Student: How does a binder grip a surface where aromatic and aliphatic side chains sit among charged ones, beside a stretch of exposed backbone? That is the problem posed by this site on an AlpA family transcriptional regulator from Gammaproteobacteria.

The target is: MTNTNLQTYLTRKEVLTRYGIGNTTLYRWMNDEDIQFPKSYSMGIRCARWKITELEEWEQQRKAAND

The starting nanobody is: EVQLVESGGGLVQPGGSLRLSCAASGRTSRIRSMAWFRQAPGQEREFVAGILWSDGSTLYADSVRGRFTNSRDNSKNTLYLQMNSLRAEDTAVYYCAAGETTNLAGVSRPWLFFYWGQGTLVTVSS

Here is the predicted structure of the unmutated complex.
């Protein structure tokens, strides 16, 4: 069951794994005006999530910039 | 800021060898991975070989496996690419890239690399 599908949000750990980075790098990417990594959504106390469609859009922007 | 300078490109006959170098300077402490990409005229940029800086783990594109060897010199912050058994289809501008990914699978994704050299031309022609 590959549900490519409709997993709308990723946890911090899933984002770190997706890009092979650590928390410090993720924080810097989120706050860098030139990188413009997507902001997280708060889903509760200490519960940040990233929207997969926004991550995919950012990836496409990066691919276009690196063509 | 990280600066990358490639060298070692040139003209070589099929079957020949070349050794490319990529020297990193500046904020090299941010570097967690480095890779070689190449681009032939009219083609998209292609992954060649990548290395994790922490343990030297290396990933190669299938088209170069067994012919090219990545290596590094941590004391000089330099990445090397030994290219043997060169073929005409290896003709391209070779780019060095550096980034922060620590995932070996990620070294093949050029959009994860934020630092790039100017490229060095390798021409394989009889």
């Amino acid at each position: 069951m590959t549900n490519t599908n409709l997993q709308t949000y990723l946890t911090r750990k899933e984002v770190l794994t997706r890009y092979g980075i650590g928390n410090t790098t993720l924080y810097r990417w989120m706050n860098d005006e030139d990188i413009q990594f997507p902001k997280s959504y708060s889903m509760g106390i200490r519960c940040a999530r990233w929207k997969i469609t926004e991550l995919e859009e950012w990836e496409q922007q990066r691919k276009a910039a690196n063509d | 800021e990280v600066q990358l300078v490639e060298s070692g490109g040139g003209l070589v006959q099929p079957g020949g060898s070349l050794r490319l170098s990529c020297a990193a300077s500046g904020r090299t402490s941010r570097i967690r991975s480095m890779a070689w990409f190449r681009q032939a005229p009219g083609q998209e940029r292609e992954f060649v070989a990548g290395i994790l800086w922490s343990d030297g783990s290396t990933l190669y594109a299938d088209s170069v496996r067994g012919r090219f060897t990545n290596s590094r010199d941590n004391s000089k912050n330099t990445l090397y690419l030994q290219m043997n058994s060169l073929r005409a289809e290896d003709t391209a501008v070779y780019y060095c890239a550096a980034g922060e990914t620590t995932n070996l699978a990620g070294v093949s994704r050029p959009w994860l690399f934020f630092y790039w050299g100017q490229g060095t031309l390798v021409t394989v022609s009889s």

Tutor: Every structure and binding outcome here is a computer prediction, with nothing measured. Numbering runs sequentially along each chain, without an antibody scheme. Substitutions are always in the binder, and each round starts from the best design so far, the incumbent.

Student: Round one changes CDR3: T to D at position 101 and F to L at 114. The threonine hydrogen-bonds to target Y19's backbone; the phenylalanine lies against target W29, I35 and R62. Stronger or weaker?

Tutor: Weaker, by prediction, so the starting design stays. No reliable pose emerges, and either substitution could be responsible.

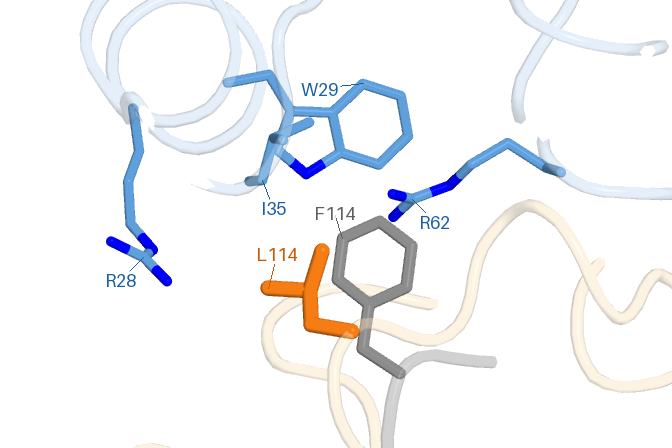
F to L at position 114, with the old side chain gray, the new one orange, and target R28, W29, I35 and R62 blue. These views use one predicted model apiece and draw its polar contacts as dashes; some don't hold up in repeat predictions, and the text doesn't count them.

Student: Next come E to Y at position 100 and W to L at 111. The glutamate hydrogen-bonds to target T25 and salt-bridges R28; the tryptophan covers target Y19, E59, R62 and K63. A better binder?

Tutor: No, a poorer one is predicted. Its placement is uncertain, but losing a charge pair and a broad ring could both hurt.

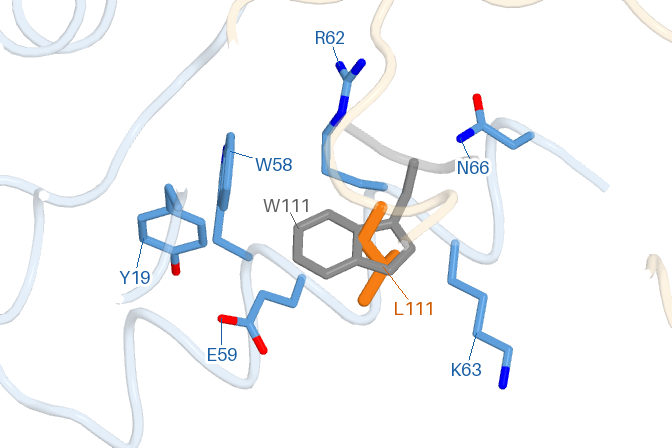
W to L at position 111, with target Y19, E59, R62 and K63.

Student: Do R to K at position 109 and L to I at 112 improve affinity? The arginine grazes target R18, and the leucine rests on target Y19.

Tutor: No, predicted affinity is about equal, and the incumbent stays. Isoleucine keeps the Y19 contact, lysine finds no steady partner, and binder P110's backbone gains a hydrogen bond to target N66. These conservative substitutions seem tolerated.

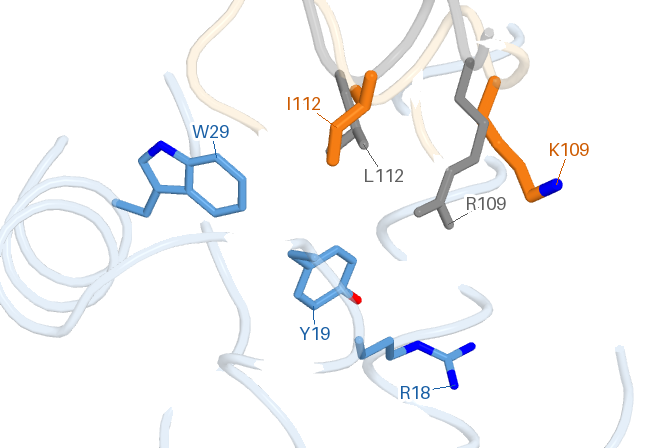
L to I at position 112 and R to K at 109, with target R18, Y19 and W29.

Student: Take E to L at position 100, target R28's partner, and N to I at 103, which skims target T17 and G20. True or false: they favor binding.

Tutor: False; they are expected to disfavor it. There is no dependable pose, though leucine cannot form the salt bridge.

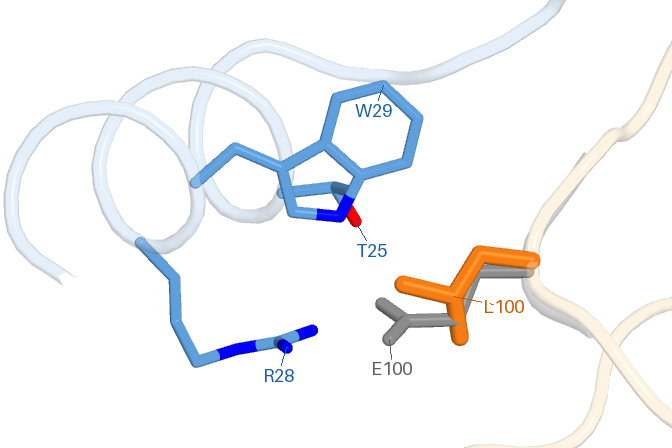
E to L at position 100, overlaid on the earlier pose, with target T25, R28 and W29.

Student: How about R to L at position 30, in CDR1, and L to T at 112? The arginine sits near like-charged target R28; the leucine meets target Y19. Good idea or bad?

Tutor: Bad; predicted binding drops, with the geometry unresolved. Perhaps a smaller, polar residue beside Y19 costs more than any relief from repulsion.

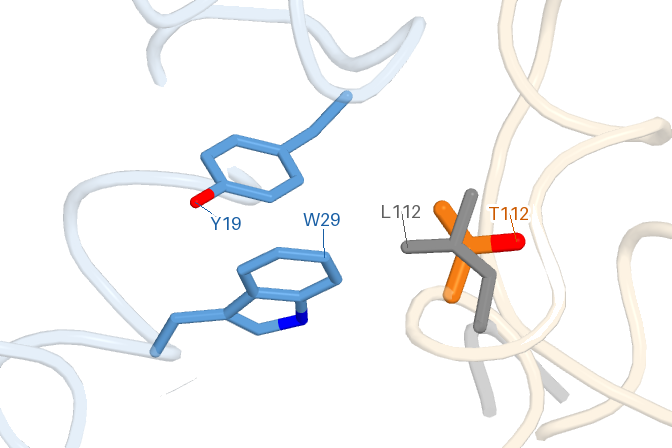
L to T at position 112, with target Y19 and W29.

Student: Now T to K at position 102 and F to M at 114. The threonine hydrogen-bonds to target G20's backbone; the phenylalanine contacts target W29, I35 and R62. The effect?

Tutor: Positive, by prediction, and this becomes the incumbent. Lysine keeps the backbone-to-backbone bond with G20 and lies against target I21, while methionine adds target W58. Binder E100 gains a hydrogen bond to target W29, though binder W111 loses target Y19 and K63. Flexible chains may fit these nonpolar surfaces better, but neither earns sole credit.

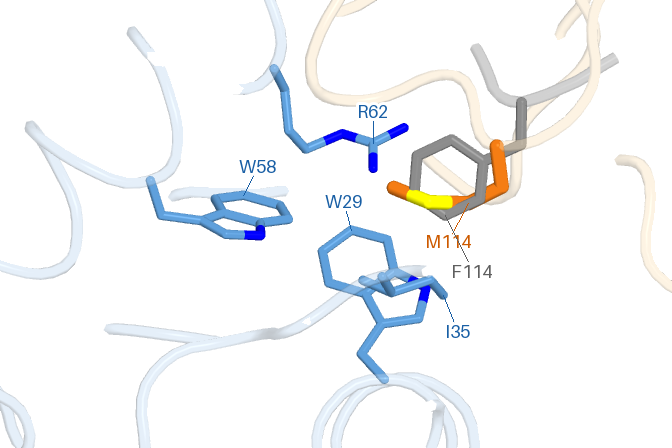
F to M at position 114, with target W29, I35, W58 and R62.

Student: From there, take E to K at position 100, which engages target T25, R28 and W29, and M to Y at 114, in that W58 patch. Stronger or weaker?

Tutor: Much weaker, as modelled, with no trustworthy pose. Lysine may repel R28, and tyrosine may crowd the patch.

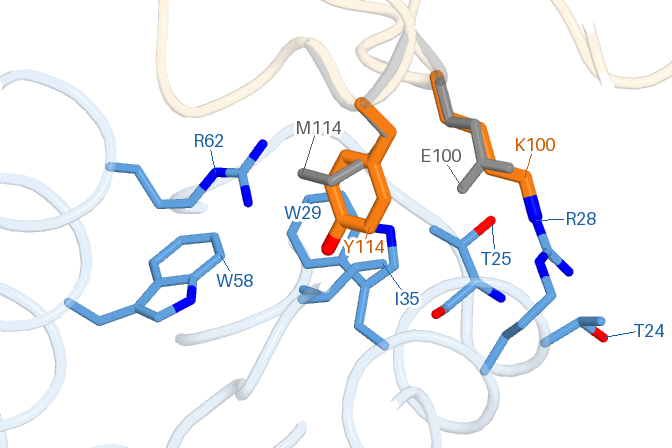
M to Y at position 114 and E to K at 100, overlaid on the earlier pose, with target R28, W29, I35 and W58.

Student: Is the binder better with T to L at position 101, bonded to target Y19's backbone, and M to I at 114, against target W29 and W58?

Tutor: No, it is predicted to be far poorer, and cannot be placed reliably. Leucine lacks the hydroxyl, and branched isoleucine may fit less easily than methionine.

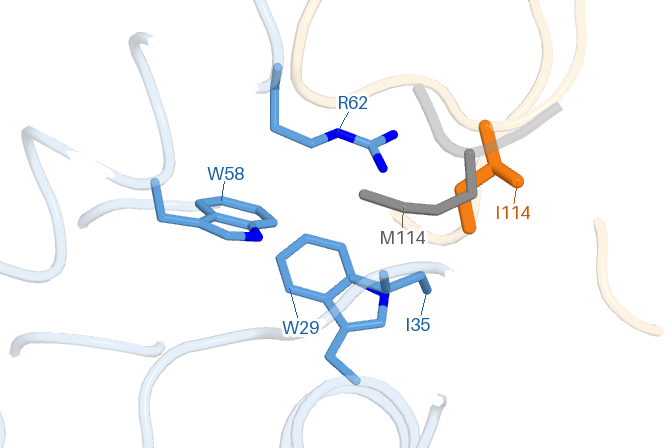
M to I at position 114, with target W29, I35, W58 and R62.

Student: Does affinity improve with K to P at position 102, beside target G20 and I21, and M to F at 114, in the target's W29 patch?

Tutor: No, predicted affinity is far poorer. The pose is uncertain, but proline has no backbone NH and restricts the loop, which could disrupt pairing with G20.

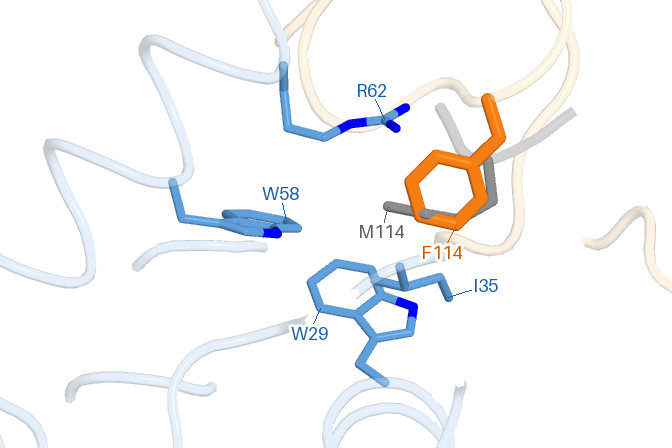
M to F at position 114, with target W29, I35, W58 and R62.

Student: Consider E to N at position 100, salt-bridged to target R28, and N to Y at 103, resting on target G20. True or false: binding benefits.

Tutor: False; computed binding suffers greatly, with no clear arrangement. The lost charge or the added bulk might be responsible.

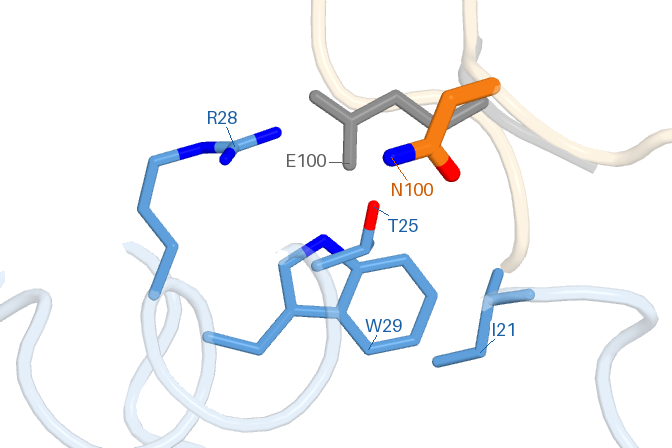
E to N at position 100, overlaid on the earlier pose, with target T25, R28 and W29.

Student: At those same contacts, what about E to Y at position 100 and N to H at 103? Good idea or bad?

Tutor: Bad; predicted binding drops sharply. No pose is convincing, although removal of the glutamate is a recurring suspect.

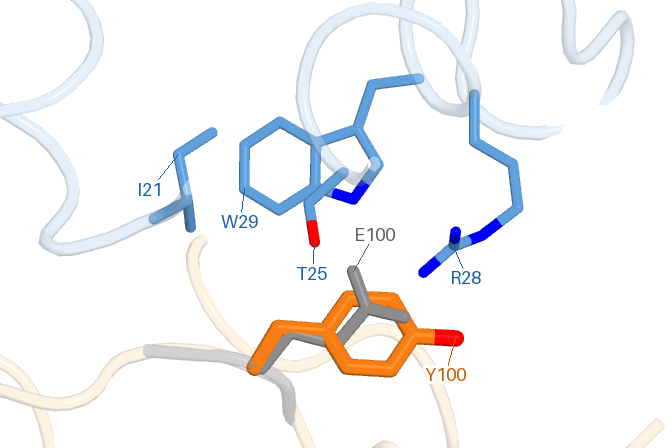
E to Y at position 100, overlaid on the earlier pose, with target T25, R28 and W29.

Student: What is the effect of K to T at position 102, against target G20 and I21, with L to Y at 112, against target Y19?

Tutor: Strongly negative, by prediction. Without a settled pose, I can only suggest that threonine gives up the I21 contact or tyrosine is too bulky.

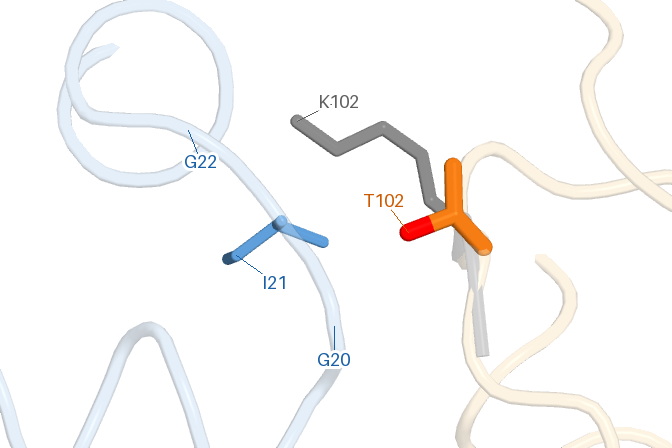
K to T at position 102, with target G20, I21 and G22.

Student: This round has R to L at position 109, which brushes target R18, and F to G at 113, whose backbone hydrogen-bonds to target R62. Stronger or weaker?

Tutor: Far weaker in the prediction, with placement unresolved. Glycine retains the backbone atoms but may loosen the loop that presents them.

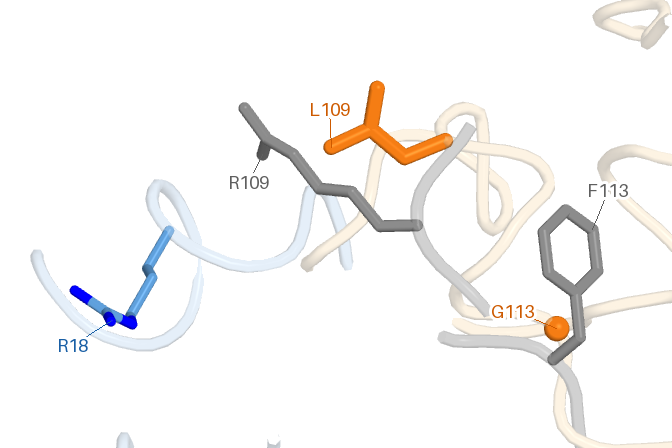
R to L at position 109 and F to G at 113, overlaid on the earlier pose, with target R18.

Student: Do T to V at position 101, bonded to target Y19's backbone, and N to I at 103, against target G20, make a better binder?

Tutor: No, a much poorer one is expected. Both remove polar groups, but no reliable structure shows why that matters.

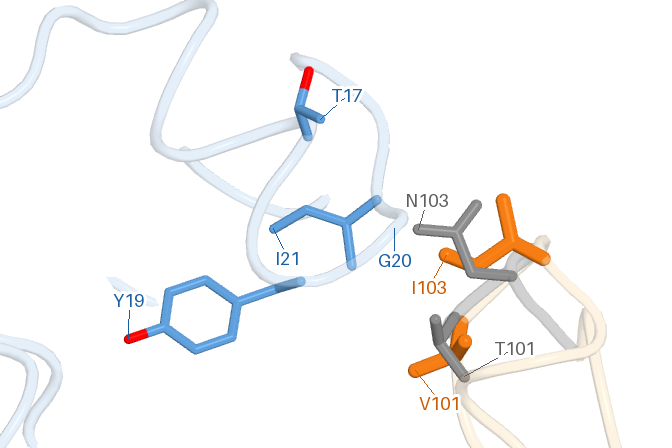
N to I at position 103 and T to V at 101, with target T17, Y19 and G20.

Student: Is affinity better with W to V at position 111, lying on target E59 and R62, and M to F at 114, touching target W29, I35, W58 and R62?

Tutor: No, predicted affinity is far poorer. Both replacements keep those partners, so reaching W58 cannot alone set methionine apart. Binder E100 loses its bond to target W29. Binder R109 gains a salt bridge to target E59 and a bond to target R18's backbone, while nearing R18's positive charge. These mixed changes hardly explain so large a loss.

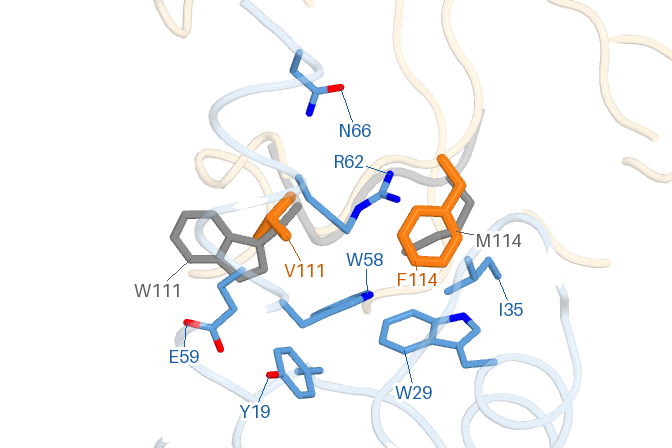
M to F at position 114 and W to V at 111, with target W29, W58, E59 and R62.

Student: Next are G to M at position 106, which has no steady partner, and P to N at 110, which grazes target K63 and N66. True or false: they favor binding.

Tutor: True, as modelled, and both join the incumbent. Methionine settles against target R18 and Y19, asparagine only brushes N66, and binder W111 regains target Y19 and K63. Extra burial around Y19 plausibly helps, though removing proline may also contribute.

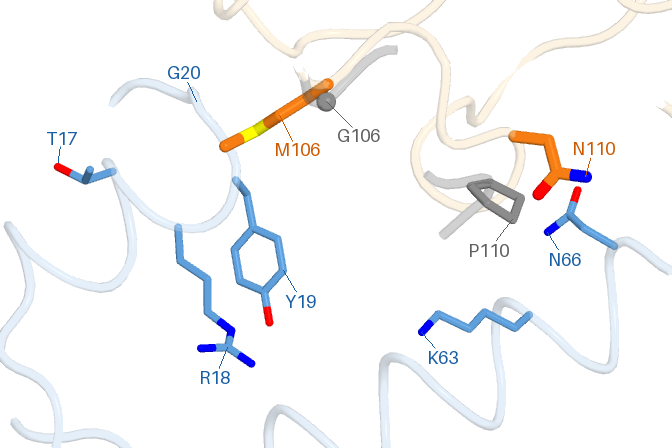
G to M at position 106 and P to N at 110, with target R18, Y19, K63 and N66.

Student: Good idea or bad: E to N at position 100, paired with target R28, and L to V at 112, against target Y19?

Tutor: Bad; predicted binding falls steeply. Asparagine hydrogen-bonds to target R28 and W29 without a salt bridge, valine scarcely reaches Y19, and binder M106 loses its packing. New polar contacts with target K63 and N66 apparently cannot compensate.

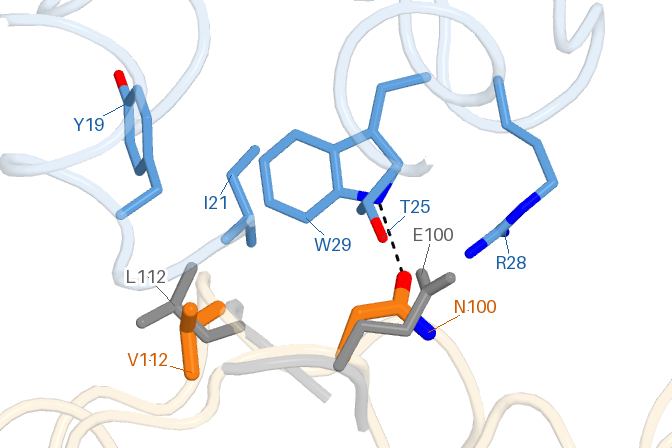
E to N at position 100 and L to V at 112, with target Y19, T25, R28 and W29.

Student: What is the effect of N to L at position 103, lightly touching target G20, with M to S at 106, against target R18 and Y19?

Tutor: Negative, by prediction. Leucine merely skims target T17 and G20, and serine holds no lasting contact, suggesting that position 106 benefits from nonpolar bulk.

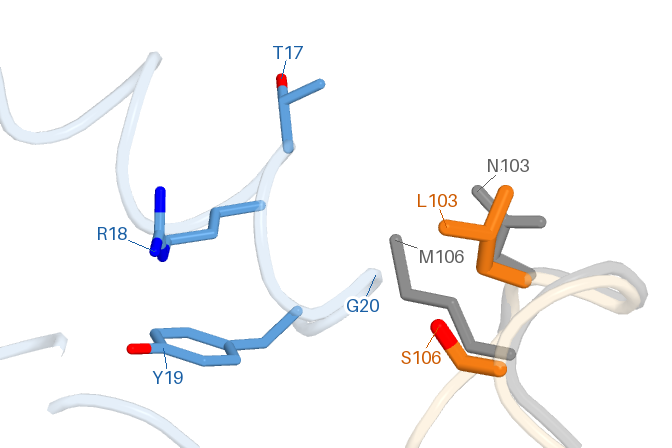
M to S at position 106 and N to L at 103, with target T17, R18, Y19 and G20.

Student: Take T to M at position 101, bonded to the backbone of target Y19 and G20, and M to L at 106, against target R18 and Y19. Stronger or weaker?

Tutor: Stronger, as predicted, making this the incumbent. Methionine only grazes Y19 and G20, leucine keeps Y19 alone, and binder N110 gains a hydrogen bond to target N66's backbone. With other bonds lost, the contacts do not clearly explain the gain.

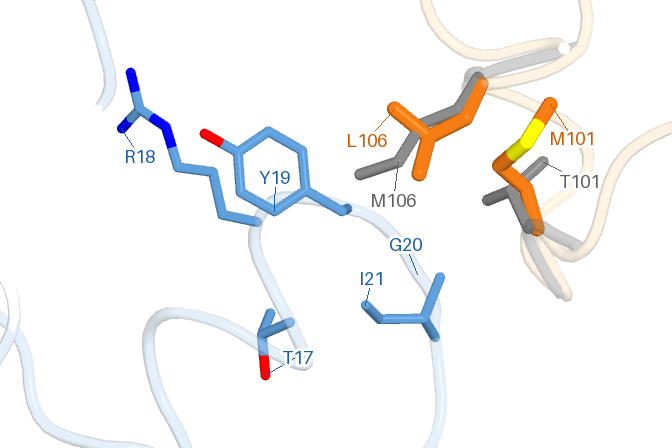
M to L at position 106 and T to M at 101, with target R18, Y19 and G20.

Student: Which design is best overall?

Tutor: That one, carrying M101, K102, L106, N110 and M114. It is predicted to bind far better than the start, with a confidently modelled interface.

Its sequence is: EVQLVESGGGLVQPGGSLRLSCAASGRTSRIRSMAWFRQAPGQEREFVAGILWSDGSTLYADSVRGRFTNSRDNSKNTLYLQMNSLRAEDTAVYYCAAGEMKNLALVSRNWLFMYWGQGTLVTVSS

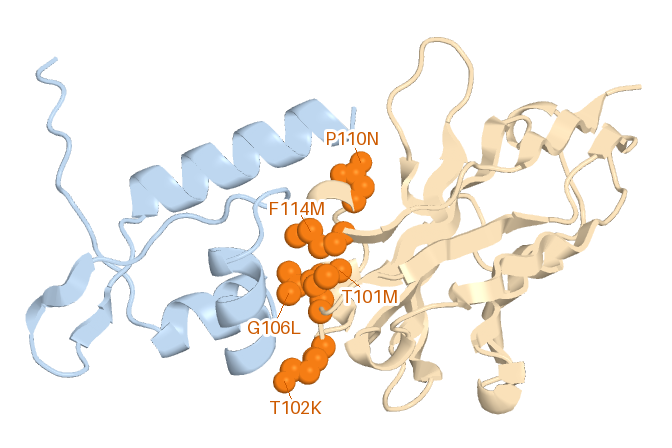
The whole final complex, with the target pale blue, the binder pale orange, and side chains that differ from the start as orange spheres.

Student: So what does this target want from a binder?

Tutor: The predictions favor a CDR3 combining polar anchors with nonpolar packing. Glutamate at position 100 pairs with target R28 and W29. The backbones at 102 and 113 bond to target G20 and R62, with lysine at 102 also covering target I21. Flexible methionine at 114 suits the target's W29, I35 and W58 patch. Target Y19 is best surrounded by tryptophan at 111, leucine or isoleucine at 112, and leucine or methionine at 106.

They disfavor designs that lose the charge at 100, shrink 111, put small residues at 106, use threonine, valine or tyrosine at 112, or introduce proline at 102 or glycine at 113. Because the substitutions come in pairs, each preference at a single position remains an inference.